The target is a VOC family protein from Hyphomicrobiales.

Target sequence: MPLASGCQHVALVTEDLDRLIAFYERIFDADTLWVLDEGQARHAFLDLGGGFCLHPFEFAGGSPQAAGQPAFFERGHLDHISIAVANRQTFDLVRQRLVEAGACDGTITDWGMLEQVNFRDPDGMDAEVSLPKDGEPRRFEERSMSA

Starting minibinder: GFVISYHQMSRIARAFLPRLRAQARRAGYSPDDPATRRLEDESMTIPDPRGRPVRVIARSEVLAEDGRLIYRTRLEFFQGRRLVHEGTPTLYPA

Every structure and binding effect here comes from computation, not measurement.

## V84S

Binder V84 sits on a strand, with no steady target contact. Is there a predicted penalty from V84S? None, and no bonus either. Serine also makes no lasting contact, so the starting design stays.

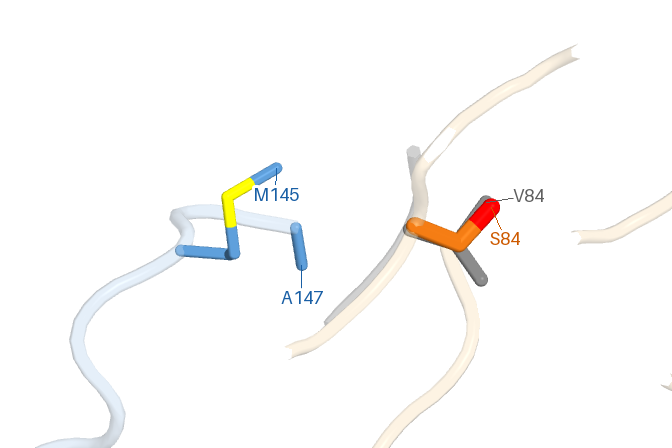
V84S near target M145 and A147, with the old side chain gray, the new one orange and target residues blue. These views use one predicted model apiece and draw its polar contacts as dashes; the text counts only contacts that most of the models share.

## L91I

L91, on the binder's last strand, rests against target T109. Is the L91I mutant predicted to bind less well? No, about as well. Isoleucine only grazes target T107, I108 and T109, so that packing seems to matter little.

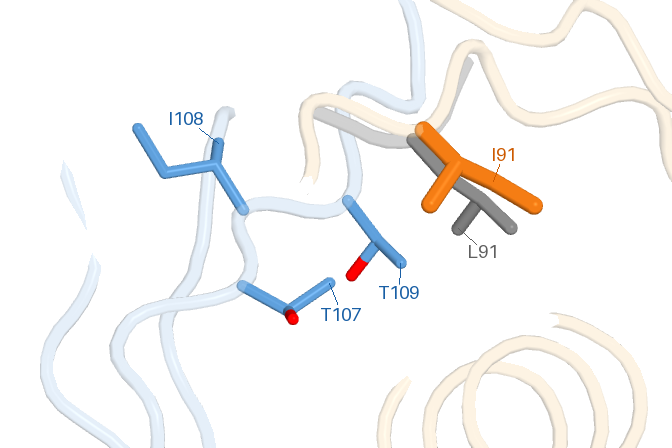
L91I with target T107, I108 and T109.

## Y6L

Y6, in the binder's first helix, leans on target W111. How does Y6L compare? Modelled binding is about the same. Leucine still meets W111, suggesting an aromatic ring is optional. Binder S10 trades hydrogen bonds to target W111 and Q116 for one to T109.

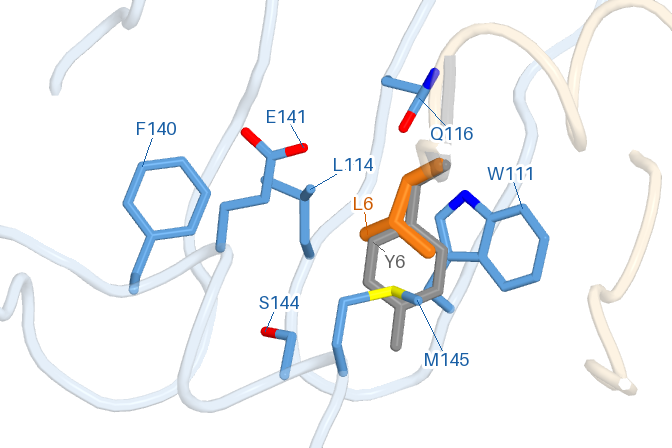
Y6L with nearby target residues including W111, L114 and Q116.

## S5Q

Binder loop residue S5 brushes target D79 and H80. Would S5Q make the binder better? Probably not; the prediction looks unchanged. The longer glutamine settles against H80 without apparent benefit.

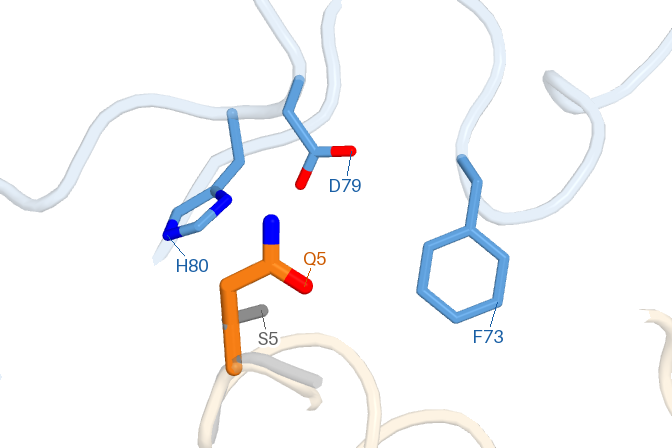
S5Q with target F73, D79 and H80.

## P49W

P49, in a binder loop, lies against target F73. Could P49W weaken the interaction? Unlikely; it is expected to stay similar. Tryptophan touches the same phenylalanine, and its extra bulk finds no new partner.

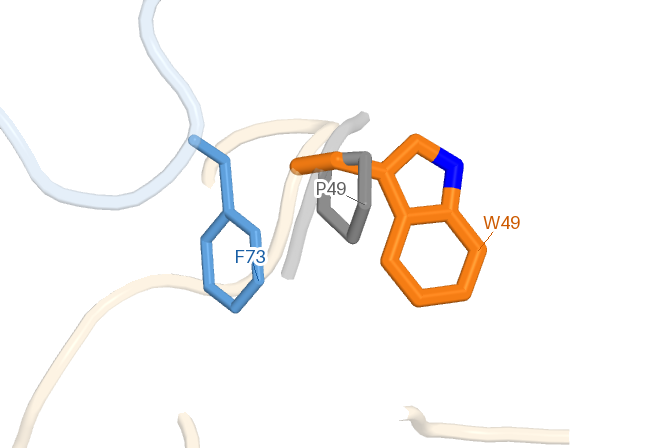
P49W with target F73.

## L91M

Binder L91 still contacts target T109. What is the expected outcome of L91M? Probably unchanged binding. Methionine meets target T107 instead, and this strand position appears to accept several hydrophobic shapes. The starting design remains the best so far.

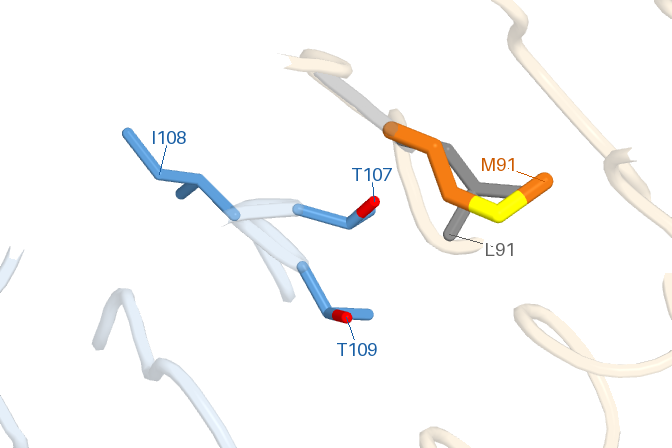
L91M with target T107, I108 and T109.

## R11P

R11, in the binder's first helix, touches target Q69 and F72 and hydrogen-bonds to the backbone of P70. Any predicted penalty from R11P? Yes, a large one, and the mutant cannot be placed on the target with confidence. Proline lacks the backbone NH a helix relies on, so it probably distorts a segment that carries much of the interface.

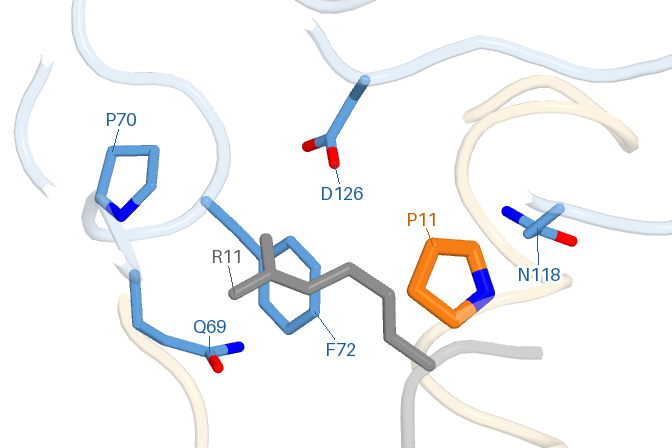
R11P with target Q69, P70, F72, N118 and D126.

## G87A and A94F

Binder strand residue G87 skims target W111, while A94, at the binder's tip, touches target G106. Is the G87A/A94F mutant predicted to bind less well than the best design so far? No, it is predicted to bind better, and both edits carry forward.

A87 now sits against W111, and F94 spreads across target R95, Q96, V99 and G106. The backbones of binder Y92 and P93 also gain hydrogen bonds to R95. Both edits plausibly bury more nonpolar surface, but their contributions cannot be separated.

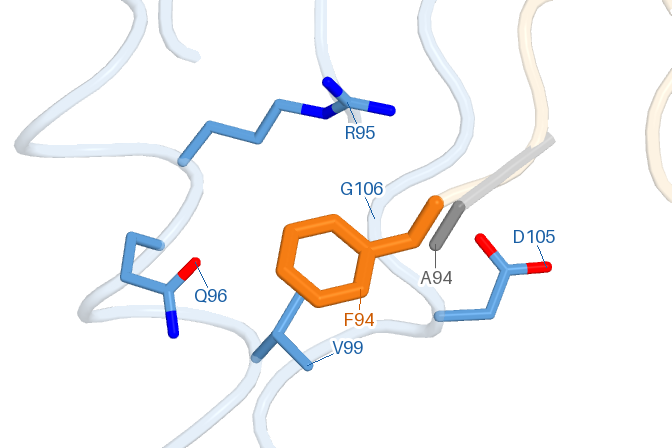
A94F with target R95, Q96, V99, D105 and G106.

## V84A

Binder V84 still has no regular partner on the target. How does V84A compare with the best design so far? Predicted binding is about equal. Alanine just brushes target M145, and the position seems peripheral.

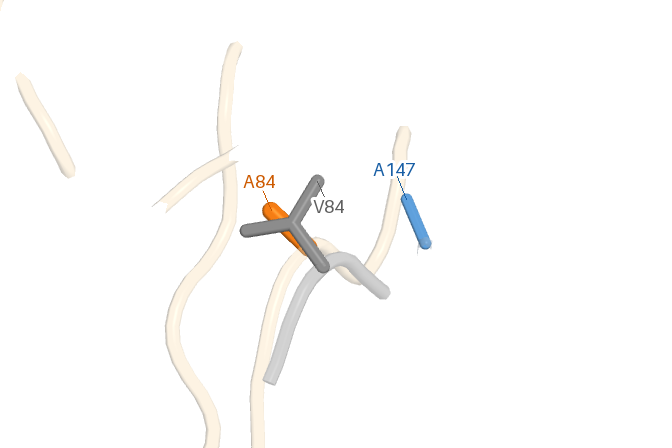
V84A near target A147.

## Q8E

Q8, in the binder's first helix, touches target F72 and hydrogen-bonds to D79. Would Q8E make the binder better? Probably not; the prediction looks worse. Glutamate keeps the F72 contact but replaces the hydrogen bond with a negative charge beside D79, which likely repels it.

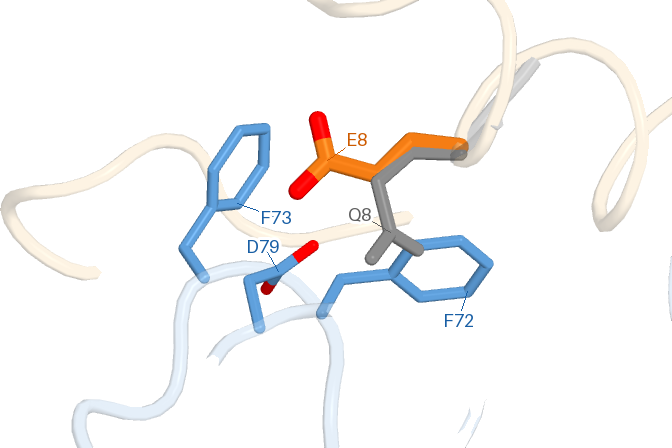
Q8E with target F72, F73 and D79.

## Q8Y

Could Q8Y, replacing that same glutamine against target F72 and D79, weaken the interaction? Yes, it is predicted to. Yet tyrosine touches F72, F73 and D79, and hydrogen-bonds to D79 and the F73 backbone. Elsewhere, binder H7 and R11 gain polar links to target D126, while binder P89 leaves target T109. These contacts don't explain the decline. Glutamine stays.

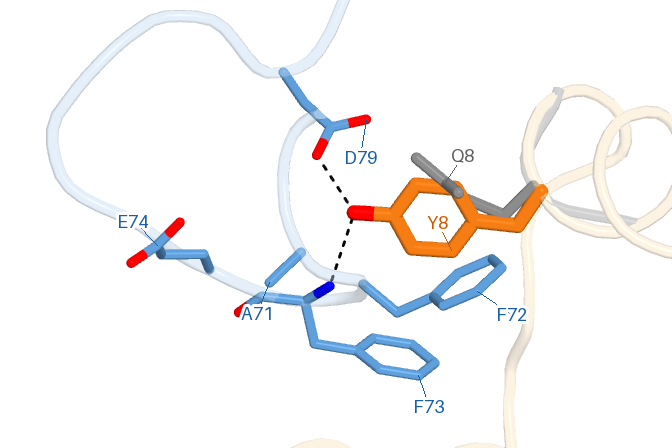
Q8Y with target A71, F72, F73, E74 and D79.

## Y92R

Y92, on the binder's last strand, lies against target I108 and D110, and its backbone hydrogen-bonds to I108 and R95. What is the expected outcome of Y92R? Probably improved binding, making this the best design so far.

Arginine keeps both backbone bonds and adds a salt bridge to D110. That charge pairing likely outweighs the losses: packing against I108, binder A87's contact with target W111, and binder S10's hydrogen bonds to target W111 and Q116.

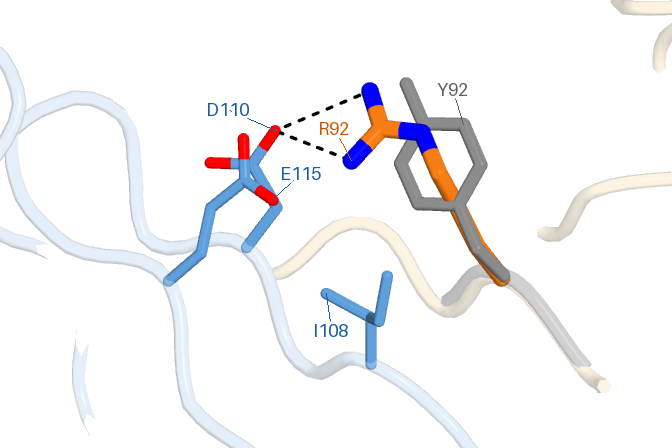
Y92R with target I108, D110 and E115.

## H85L

Binder strand residue H85 only grazes target M145. Is there a predicted penalty from H85L? No, nor a bonus. Leucine makes no steady contact, so this edge of the interface probably contributes little.

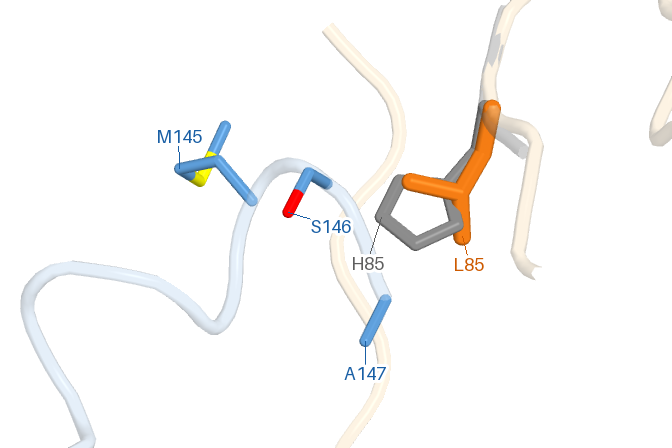
H85L near target M145, S146 and A147.

## I46V and F94G

Binder strand residue I46 meets target F72, and binder F94 covers target R95, Q96, V99 and G106. Is the I46V/F94G mutant predicted to bind less well? Yes, far less well.

Valine still reaches F72, but glycine hardly touches the target, and binder R92 loses its backbone bond to R95. Binder R68 also ends up near that like-charged arginine. Losing the phenyl ring is the likelier cause, though neither edit is tested alone.

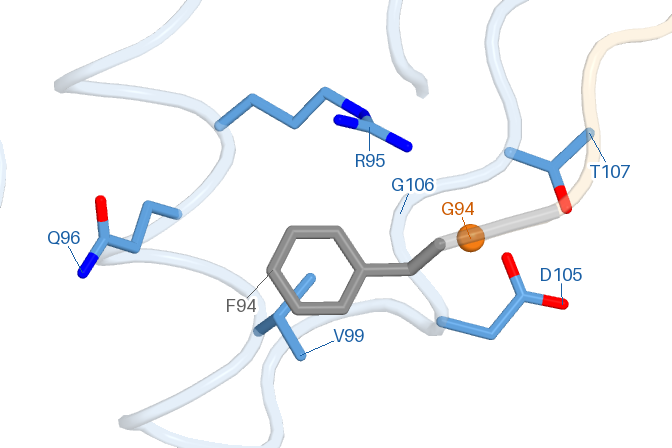
F94G with target R95, Q96, V99, D105, G106 and T107.

## H7L and P49V

H7, in the binder's first helix, nestles against target H80, N118 and A127 and hydrogen-bonds to N118 and E128. Binder P49 touches target F73. How does the H7L/P49V mutant compare? Its predicted binding is much weaker.

Valine keeps the F73 contact. Leucine touches target H80 and D126 and retains a backbone bond to N118, but cannot make histidine's side-chain hydrogen bonds. Binder Q8 and R11 also lose their bonds to target D79 and P70. A greasy residue in this polar pocket is the likelier problem, but P49V may share the blame.

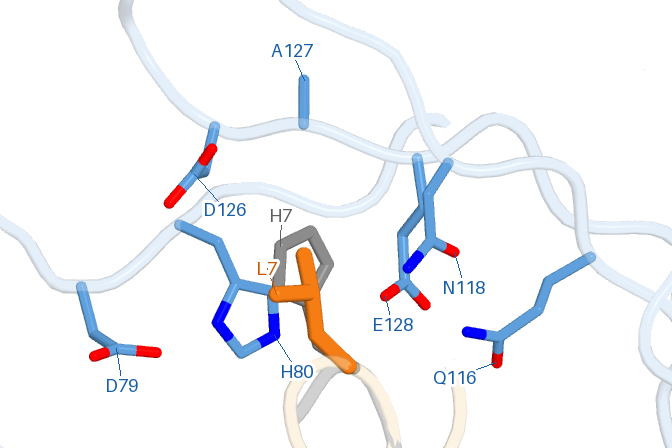
H7L with target D79, H80, Q116, N118, D126, A127 and E128.

## P47R

Binder strand residue P47 lightly touches target F73. Would P47R make the binder better? Probably not; modelled binding looks unchanged. Arginine merely skims target F72 and F73, and its charge finds no partner.

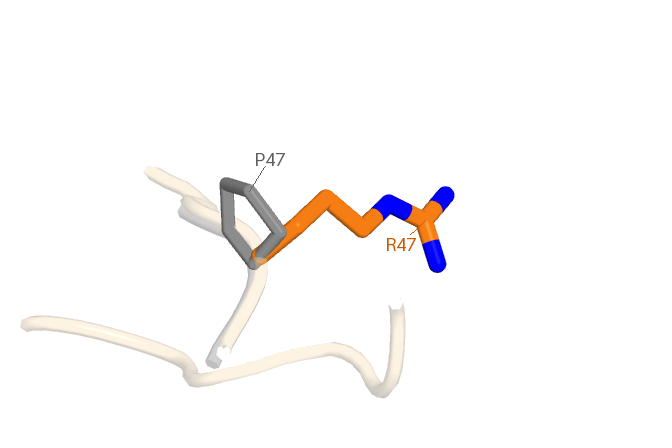
P47R, with no target residue close enough to be drawn.

## R11W

Binder R11 still touches target Q69 and F72 and bonds to the P70 backbone. Could R11W weaken the interaction? Unlikely; it is predicted to strengthen it, and the edit is kept.

Tryptophan gives up Q69 and P70 but lies against target F72, N118, F119, R120 and D126, hydrogen-bonding to D126. Its broad ring probably fills this site better and, unlike proline, is compatible with a helix. Binder H7 also bonds to D126, and binder S10 regains its bonds to target W111 and Q116.

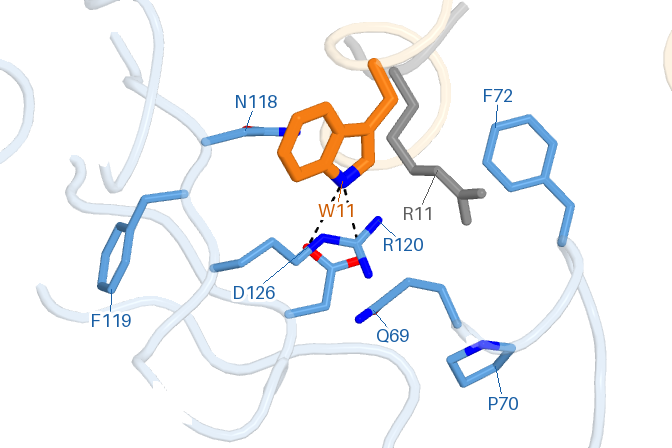
R11W with target Q69, P70, F72, N118, F119, R120 and D126.

## F2I

F2, in the binder's opening loop, rests on target F73. What is the expected outcome of F2I? Probably unchanged binding. Isoleucine loses steady contact with the target, suggesting this ring pairing adds little. F2 stays.

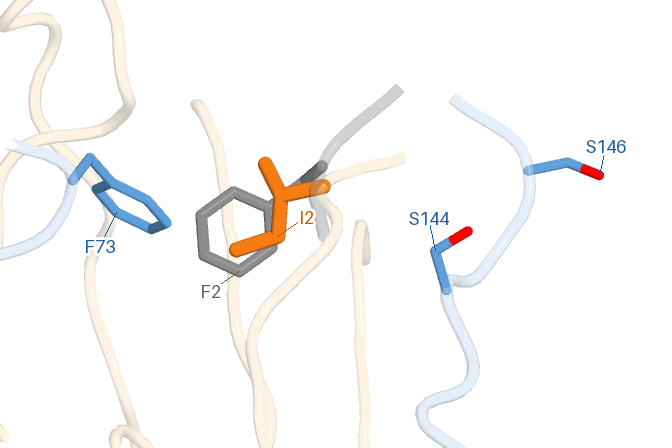
F2I with target F73, S144 and S146.

## What this target wants

The best design overall carries R11W, G87A, Y92R and A94F, and is predicted to bind far better than the start, with a confidently modelled interface.

Final sequence: GFVISYHQMSWIARAFLPRLRAQARRAGYSPDDPATRRLEDESMTIPDPRGRPVRVIARSEVLAEDGRLIYRTRLEFFQGRRLVHEATPTLRPF

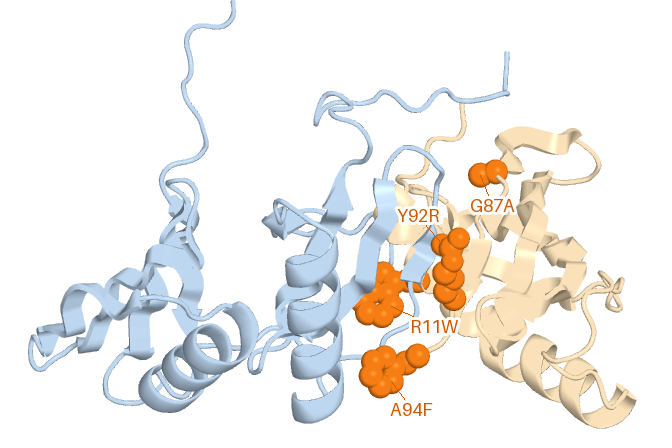
The final complex, with the target pale blue, the binder pale orange and side chains that differ from the start as orange spheres.

The predictions favor two anchoring regions. One is the binder's first helix, with histidine at 7 in the polar pocket around target N118, D126 and E128, glutamine at 8, and tryptophan at 11 between target F72 and D126. Binder S10 and R14 add hydrogen bonds and a salt bridge to target D105, though neither is varied here.

The other is the binder's last strand and tip, whose backbone pairs with target I108 and D110. Here the predictions favor arginine at 92 to meet D110, and phenylalanine at 94 against target R95, Q96 and V99, with alanine at 87 near target W111. The evidence for positions 7, 87 and 94 comes only from paired edits.

Binder positions 2, 5, 6, 47, 49, 84, 85 and 91 tolerate the single edits tried, without predicted gain. The models argue against proline at 11, an acid or tyrosine at 8, and probably against stripping away the polar side chain at 7 or the ring at 94.